The site on the small subunit of a Bacillales phage terminase posed a problem of mixed chemistry. Its helices presented leucines, a valine and a proline among glutamines and acidic side chains, with lysines on an adjoining loop. An antibody Fv had to cover the nonpolar surface without burying polar groups unpartnered. All structures and binding changes described here came from computation, not measurement.

Target sequence: MCKIENQTKANMQRLGIYRPEFDQTIQIYSGLIEQYNSLLSELKKSQFKVVEPTTRNNDSMKKSPLIGVLETLRKDILTYSNCLGLTPMGLRKINDDMKNEQKKLSKLEEALINLN

Starting Fv: VH: DVQLQESGPSLVKPSQTLSLTCSVTGDSVTSDYWSWIRKFPGNRLEYMGYVDDSGDADYNPSLKSRISITRDTSKNQYYLDLNSVTTEDTATYYCANNLLTYWGQGTLVTVSA VL: DIVLTQSPATLSVTPGNSVSLSCRASQSILGLVHWYQQKSHESPRLLIKYANVLESGIPSRFRGRGRGTRFRLSINSVETEDFGMYFCQQLVEYPFTFGGGTKLEIK

Here is the predicted structure of the unmutated complex.
């Protein structure tokens, strides 16, 4: 398990929201961050152009494909951050789901007592 | 959920222009780059080009000046025009978003006399 | 253009066995490789993003690895639903070229 996976799990545990059911999502999230960081490092090392000439018009400039990939990675990372409760909205959603789950368990406990 | 649907003719005569439409639902055509890909008989895939989030396009050099990709933001559609087709342009044509996470179902276009 | 060479062209396997498909790039494409599965009469389905990130909803028996010019897609314990075509694609420069494909078929 890589450093990012361990940090993510630890952060979720500190927030009281970690469950084993999140493990695949944590793995995907961590992979996206790793790729994002790796791509940023490659841009820095190579001094990659931020824009490139288009094939339709050599005087025109377009964003490098690598910038487009970075933008998509950033959006995906935010989506998974939300799902893992690592944003205010995502944390609120997970906490609300936990409250509803506790309500269901309390109702089940009452029903079992009444059957006895 | 983003969904893409190709539409257009299934048969085009040589020397004519092949024109296809991709209808996008679940996202705005202005919020991503949108691509055309084709699959030839024999399972070879070719990336044809894209239209960006500003409406500007760029194309595979192999298609040179024969290709045009445009969009209509009011209809939430984007288009492929391929000029001067030959039988070698017979393929299944797909629309897709920029990083090809979403694909249309594909439409077979046959070029024959 | 960046050329992607996939091998083998065809791979015959008995369900339950594991396989590895190869994709080689003509120049470094960093880790910017997607892998797609395409079954007959269907659109391509994204399996692996960025060489090694599993797409949501794809079974964990699929695994990608590689960096630079050499990439592999592994399928652990092949199931009957896995037969079909597999394509790699580079995303480092336009046009986003594809490999020639590997056909996975029942032995």

Numbering runs sequentially along each chain rather than by an antibody scheme, and binder residues carry the prefix VH or VL. Each round was compared with the baseline, the best design up to that point, initially the starting Fv.

## Round 1: Three loops

VH Y33E/D58S with VL L30F sharply decreased predicted affinity. VH D58 in CDR-H2 had packed against target T54 and T55 and hydrogen-bonded to T55. VL L30 in CDR-L1 had rested on target E42, and VH Y33 in CDR-H1 had grazed target K63. The variant could not be placed reliably, leaving the cause unresolved.

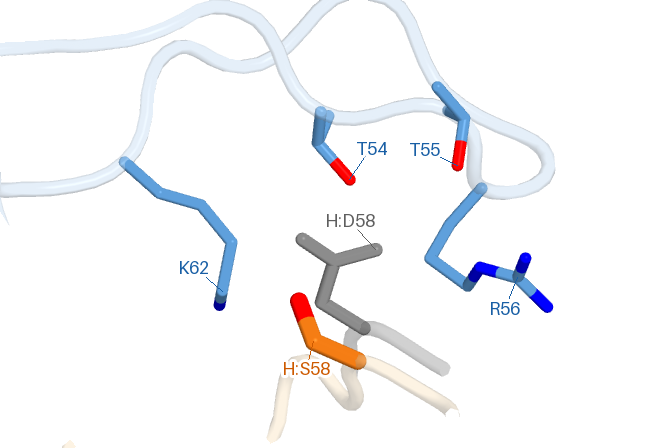
VH D58S with target T54, T55, R56 and K62; close-ups show the old side chain gray, the new one orange and the target blue. The close-ups each come from a single predicted structure, whose polar contacts are dashed; the description keeps to bonds found in a majority of the models.

## Round 2: The VL aromatics

VL Y50D/Y94W/F96W was predicted to be very harmful. VL Y50 in CDR-L2 had covered target L32, Q35, V69 and L73, while the two CDR-L3 rings lay against target P65. No dependable binding mode emerged. Burying aspartate among nonpolar groups was probably costly, and the tryptophans may have crowded the proline.

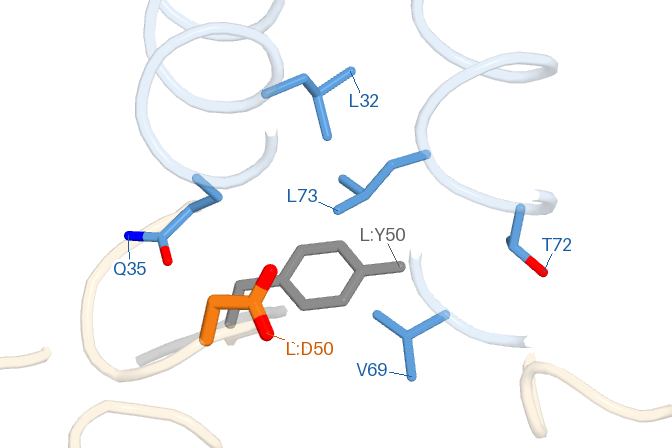
VL Y50D, laid onto the earlier pose, with target L32, Q35, V69, T72 and L73.

## Round 3: A charge in CDR-L2

VL E55Q was predicted to be harmless but brought no gain, so the baseline stayed. Neither the acid nor the amide touched the target consistently, which presumably explained why the charge mattered little.

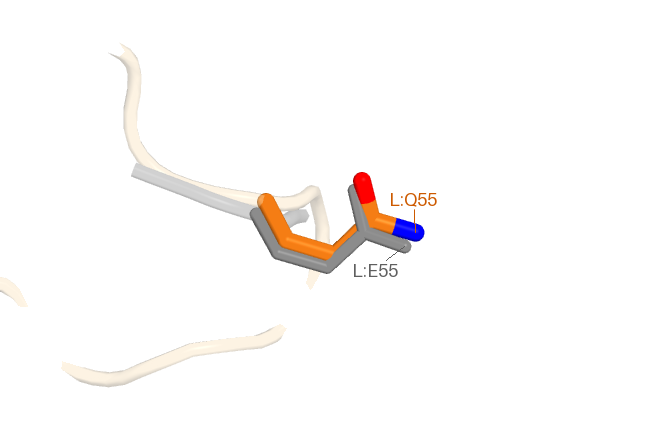
VL E55Q, with no target residue near enough to draw.

## Round 4: Two polar positions

With VH D58Y and VL N52S, predicted affinity increased, and the pair entered the baseline. The shorter VL S52 preserved the hydrogen bond to target Q35. VH Y58 gave up the aspartate's contacts with target T54 and T55, VH Y59 released target T55 and R56, and VL Y50 lost its backbone hydrogen bond to target Q35. These losses did not explain the gain, but suggested that the CDR-H2 contacts were dispensable.

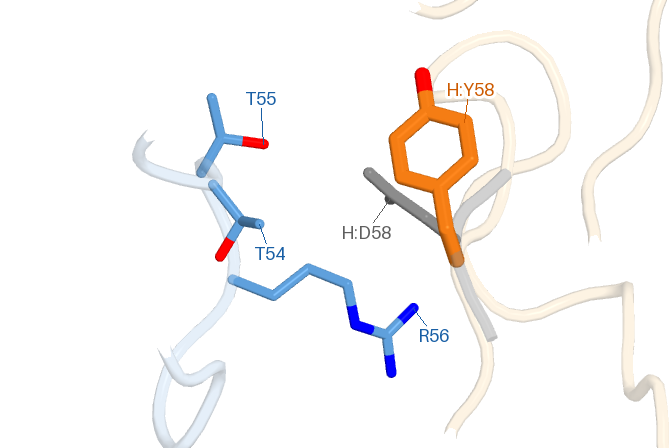
VH D58Y with target T54, T55 and R56.

## Round 5: The third CDRs

Predicted affinity decreased with VH N98Y/L99Q and VL V92W. VH Y98 and VL W92 firmed up faint contacts with target G68 and L66, respectively, and VH CDR-H1 gained hydrogen bonds to target E71 and K75. However, VH Q99 retained only target T72, whereas leucine had also covered V69. VL Y50 left that valine too, so uncovering it may have outweighed the additions.

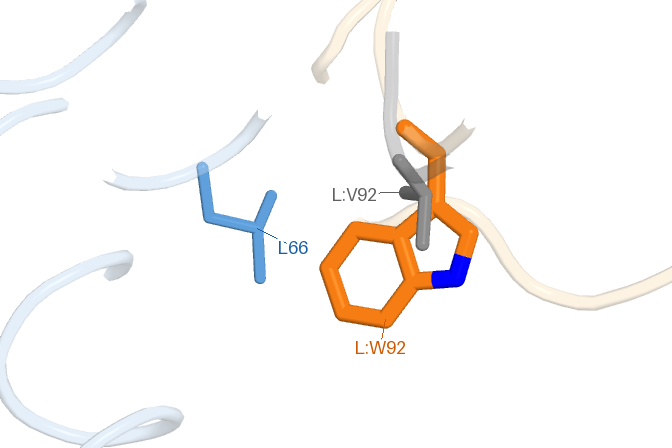
VL V92W with target L66.

## Round 6: Lysine in CDR-L1

VL L30K alone produced a large decrease in predicted affinity. Leucine had packed on target E42, so a salt bridge looked plausible, yet the variant found no convincing placement. With target L39 and F48 nearby, the position may have been too confined and nonpolar for a long, charged side chain.

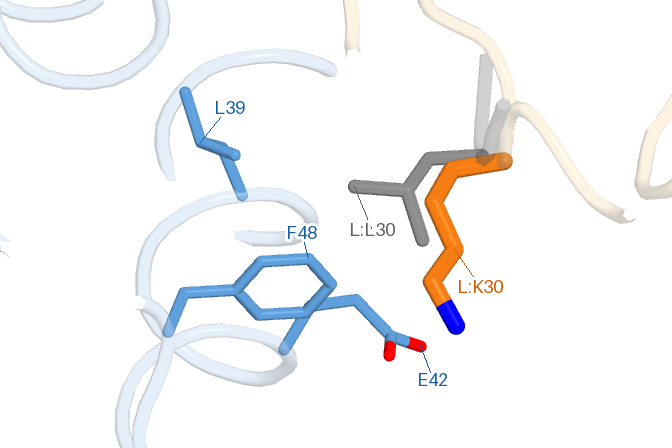
VL L30K, laid onto the earlier pose, with target L39, E42 and F48.

## Round 7: Exchanging ring and branch

The combination of VH Y59V and VL L32Y was predicted to be severely harmful. VH Y59 no longer had a regular target partner, while VL L32 had brushed target L39, L66 and V69. The modelled complex was too uncertain to read. A rigid ring may not have fitted among those side chains, although the VH substitution could also have been responsible.

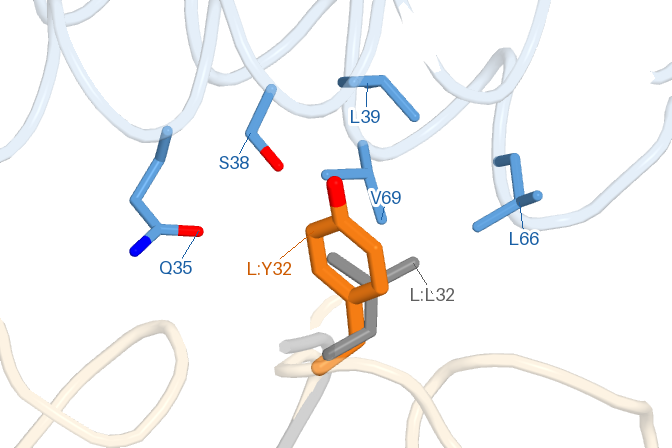
VL L32Y with target Q35, S38, L39, L66 and V69.

## Round 8: Tryptophan and leucine

Predicted affinity decreased steeply for VH D52W with VL Y50L. VH W52 spread over target M61, K62 and K63, where aspartate had only skimmed K62. VL L50 kept target V69 and L73 and hydrogen-bonded to Q35 through its backbone, but no longer packed on L32 or Q35. The Fv shifted, separating VH L99 from target T72 and VL V53 from target G31. Extra loop contact apparently could not compensate for poorer coverage of the helices.

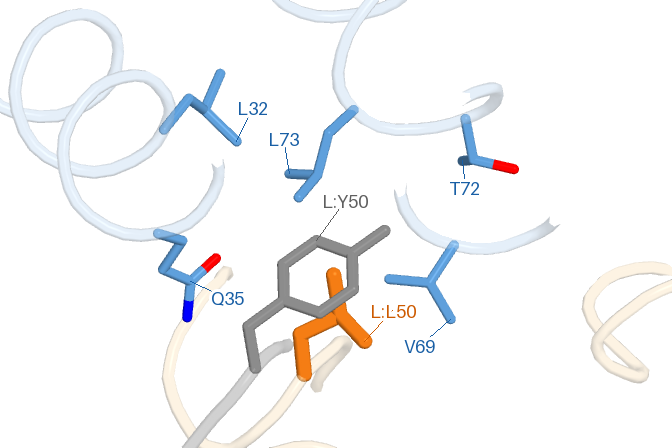
VL Y50L with target L32, Q35, V69, T72 and L73.

## Round 9: Small hydroxyl side chains

VH Y33E/A57T with VL L30S left predicted affinity essentially unchanged and was not adopted. VL S30 replaced leucine's packing on target E42 with a hydrogen bond and also touched target F48. VH E33 held target K63 more loosely than tyrosine had, and VH position 57 remained out of contact. Since VH Y33E was tolerated here, it seemed a less likely cause of the round 1 result.

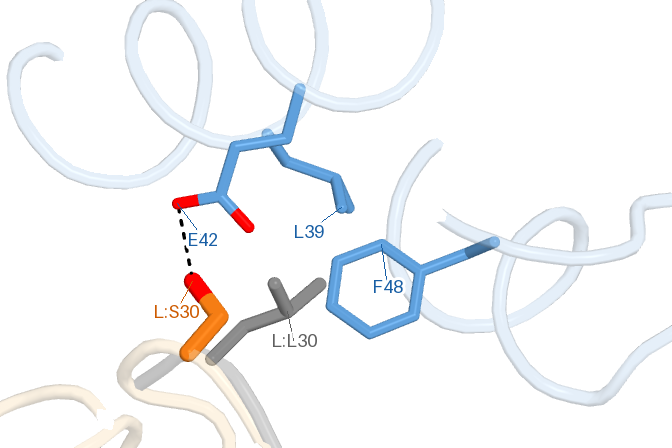
VL L30S with target L39, E42 and F48.

## Round 10: Flexible side chains in CDR-L2

A large decrease in predicted affinity followed VL Y50M/S52Q. VL M50 touched target T72 and L73 but abandoned L32 and V69, and VL Q52 traded serine's hydrogen bond with target Q35 for glancing contact with I28 and G31. The Fv moved, pulling VL L30 off target E42. Methionine, though hydrophobic, probably could not reproduce the ring's broad face.

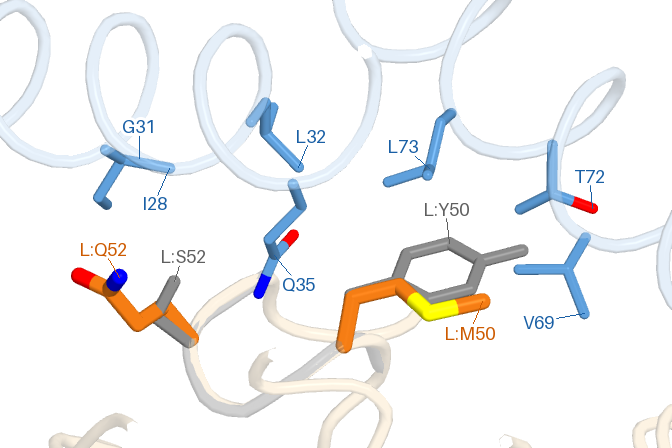
VL Y50M/S52Q with target I28, G31, L32, Q35, V69, T72 and L73, the old binder laid onto the new pose.

## Round 11: A tyrosine and two amides

VH D53Y with VL G31N/E55Q was predicted to be highly harmful. Previously unengaged, VH position 53 now packed on target E71. VL N31 hydrogen-bonded to target Q35 while VL S52 stopped doing so, and VL Q55 stayed clear of the target. In a shifted orientation, VH D27 and D32 formed salt bridges with target K75. The contacts, mostly gains, did not account for the outcome.

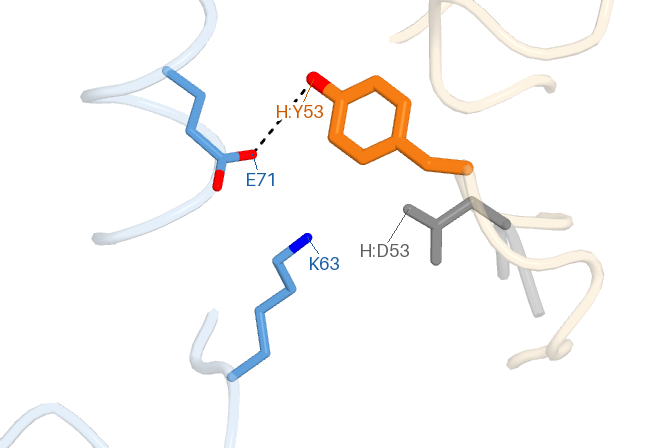
VH D53Y with target K63 and E71.

## Round 12: Position 50 in both chains

Pairing VH Y50D with VL Y50F decreased predicted affinity. VH D50 turned a marginal contact with target K62 into a salt bridge, and VL F50 retained all of the tyrosine's packing partners. Removing the VL hydroxyl or desolvating the new carboxylate may have carried a cost, but the contacts did not settle it.

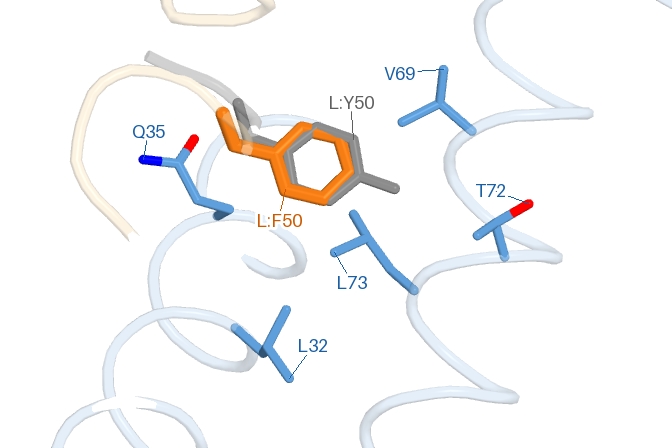
VL Y50F with target L32, Q35, V69, T72 and L73.

## Round 13: An amide for a ring

For VH A57W with VL Y50Q/L91I, predicted affinity decreased greatly. VH W57 newly reached target R56, and VL I91 in CDR-L3 settled on target V69, which leucine had only brushed. VL Q50, however, engaged only target Q35, losing L32, V69 and L73. As in round 8, VH L99 and VL V53 also lost contacts, suggesting that the ring helped seat the surrounding interface.

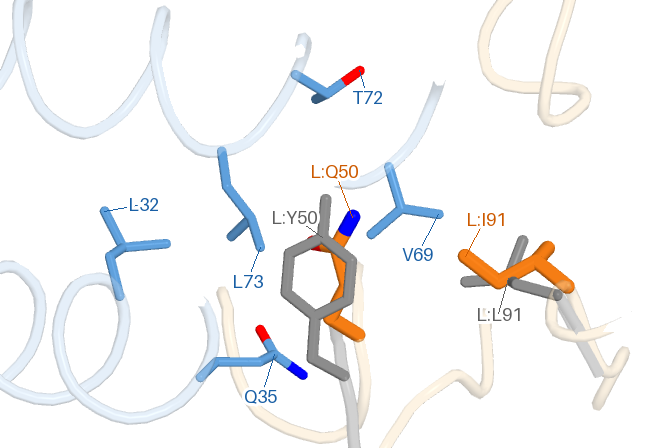
VL Y50Q/L91I with target L32, Q35, V69, T72 and L73.

## Round 14: Redistributing bulk

VH L99V with VL Y50V/L91Y was predicted to be strongly harmful, and no trustworthy complex was obtained. Both valines shortened side chains that had covered target V69, while the tyrosine enlarged one lying close to target P65, L66 and V69. Gaps in one place and crowding in another offered a plausible explanation.

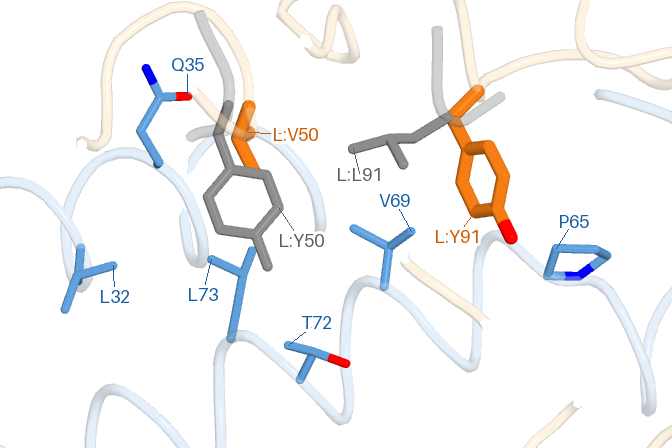
VL Y50V/L91Y with target L32, Q35, P65, V69, T72 and L73.

## Round 15: Neighbors in CDR-L1

VH A57T with VL G31Q/L32M was predicted to be helpful and became the baseline. Where glycine had scarcely reached target Q35, VL Q31 packed against it and formed a hydrogen bond. Target Q35 also regained its bond to the VL Y50 backbone and lost the one to VL S52. VL M32 packed on target L66 more firmly than leucine had, perhaps because an unbranched chain could adapt to the space. VH T57 made no lasting contact, which pointed to the VL pair without isolating either substitution.

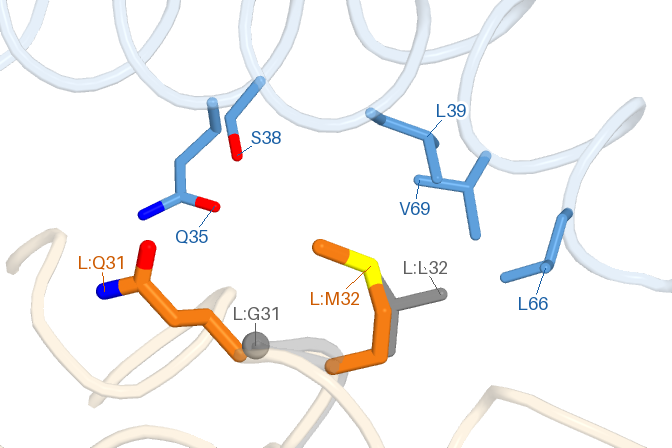
VL G31Q/L32M with target Q35, S38, L39, L66 and V69.

## Round 16: Proline in CDR-H3

On its own, VH L100P caused predicted affinity to decrease sharply. Neither residue made sustained contact with the target, yet the Fv shifted. VL M32 and V92 left target L66, and VH D53 approached the like-charged target E71. Proline restricts the backbone and lacks an amide hydrogen, so it probably acted by reshaping the loop.

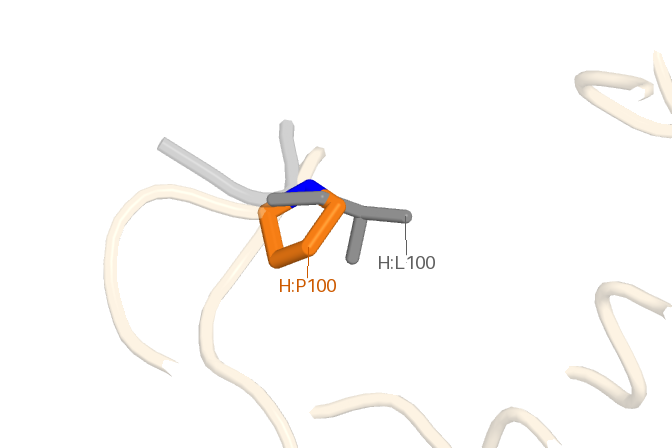
VH L100P, with no target residue in drawing range.

## Round 17: Arginine in CDR-H1

The single substitution VH Y33R increased predicted affinity and was kept. Arginine, like the tyrosine before it, made only slight contact with target K63, so the contacts left the gain unexplained.

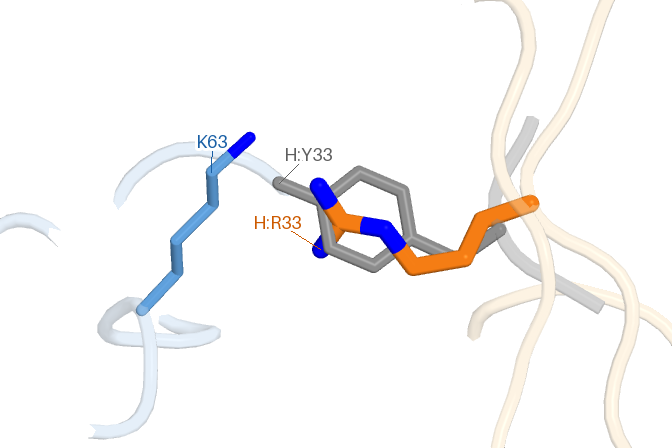
VH Y33R with target K63.

## What the site favored

The best design carried VH Y33R/A57T/D58Y and VL G31Q/L32M/N52S. Its predicted affinity was far above that of the starting Fv, although its interface was modelled with only moderate confidence.

Final Fv: VH: DVQLQESGPSLVKPSQTLSLTCSVTGDSVTSDRWSWIRKFPGNRLEYMGYVDDSGDTYYNPSLKSRISITRDTSKNQYYLDLNSVTTEDTATYYCANNLLTYWGQGTLVTVSA VL: DIVLTQSPATLSVTPGNSVSLSCRASQSILQMVHWYQQKSHESPRLLIKYASVLESGIPSRFRGRGRGTRFRLSINSVETEDFGMYFCQQLVEYPFTFGGGTKLEIK

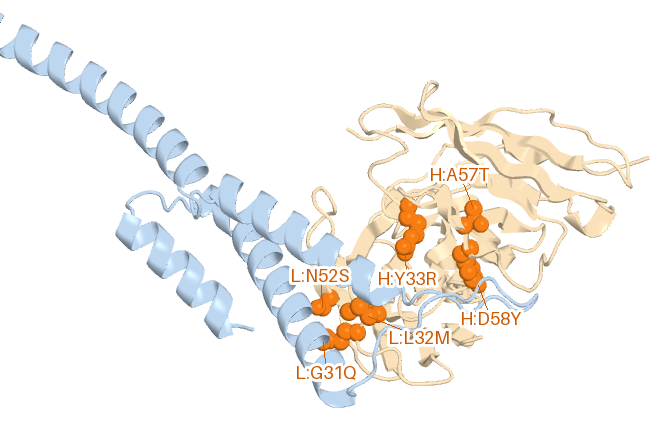
The final complex, with the target pale blue, the binder pale orange and side chains differing from the start as orange spheres.

The predictions favored an interface carried mainly by VL. At its center was tyrosine at VL 50, spanning target L32, Q35, V69 and L73. Every variant replacing it had lower predicted affinity, least so the one retaining a ring, though all included other substitutions. Around it, the favored design placed glutamine at VL 31 against target Q35, flexible methionine at VL 32 against target L39, L66 and V69, and leucine at VH 99 over target V69 and T72. VL V53 and V92 added compact nonpolar packing, VL Y94 and F96 covered target P65, and framework VL K49 paired with target D76.

At the edges, the predictions favored arginine at VH 33 and accepted leucine or serine at VL 30. They argued against lysine at VL 30, proline at VH 100, and trading coverage of the target's nonpolar helical surface for peripheral hydrogen bonds, salt bridges or bulk.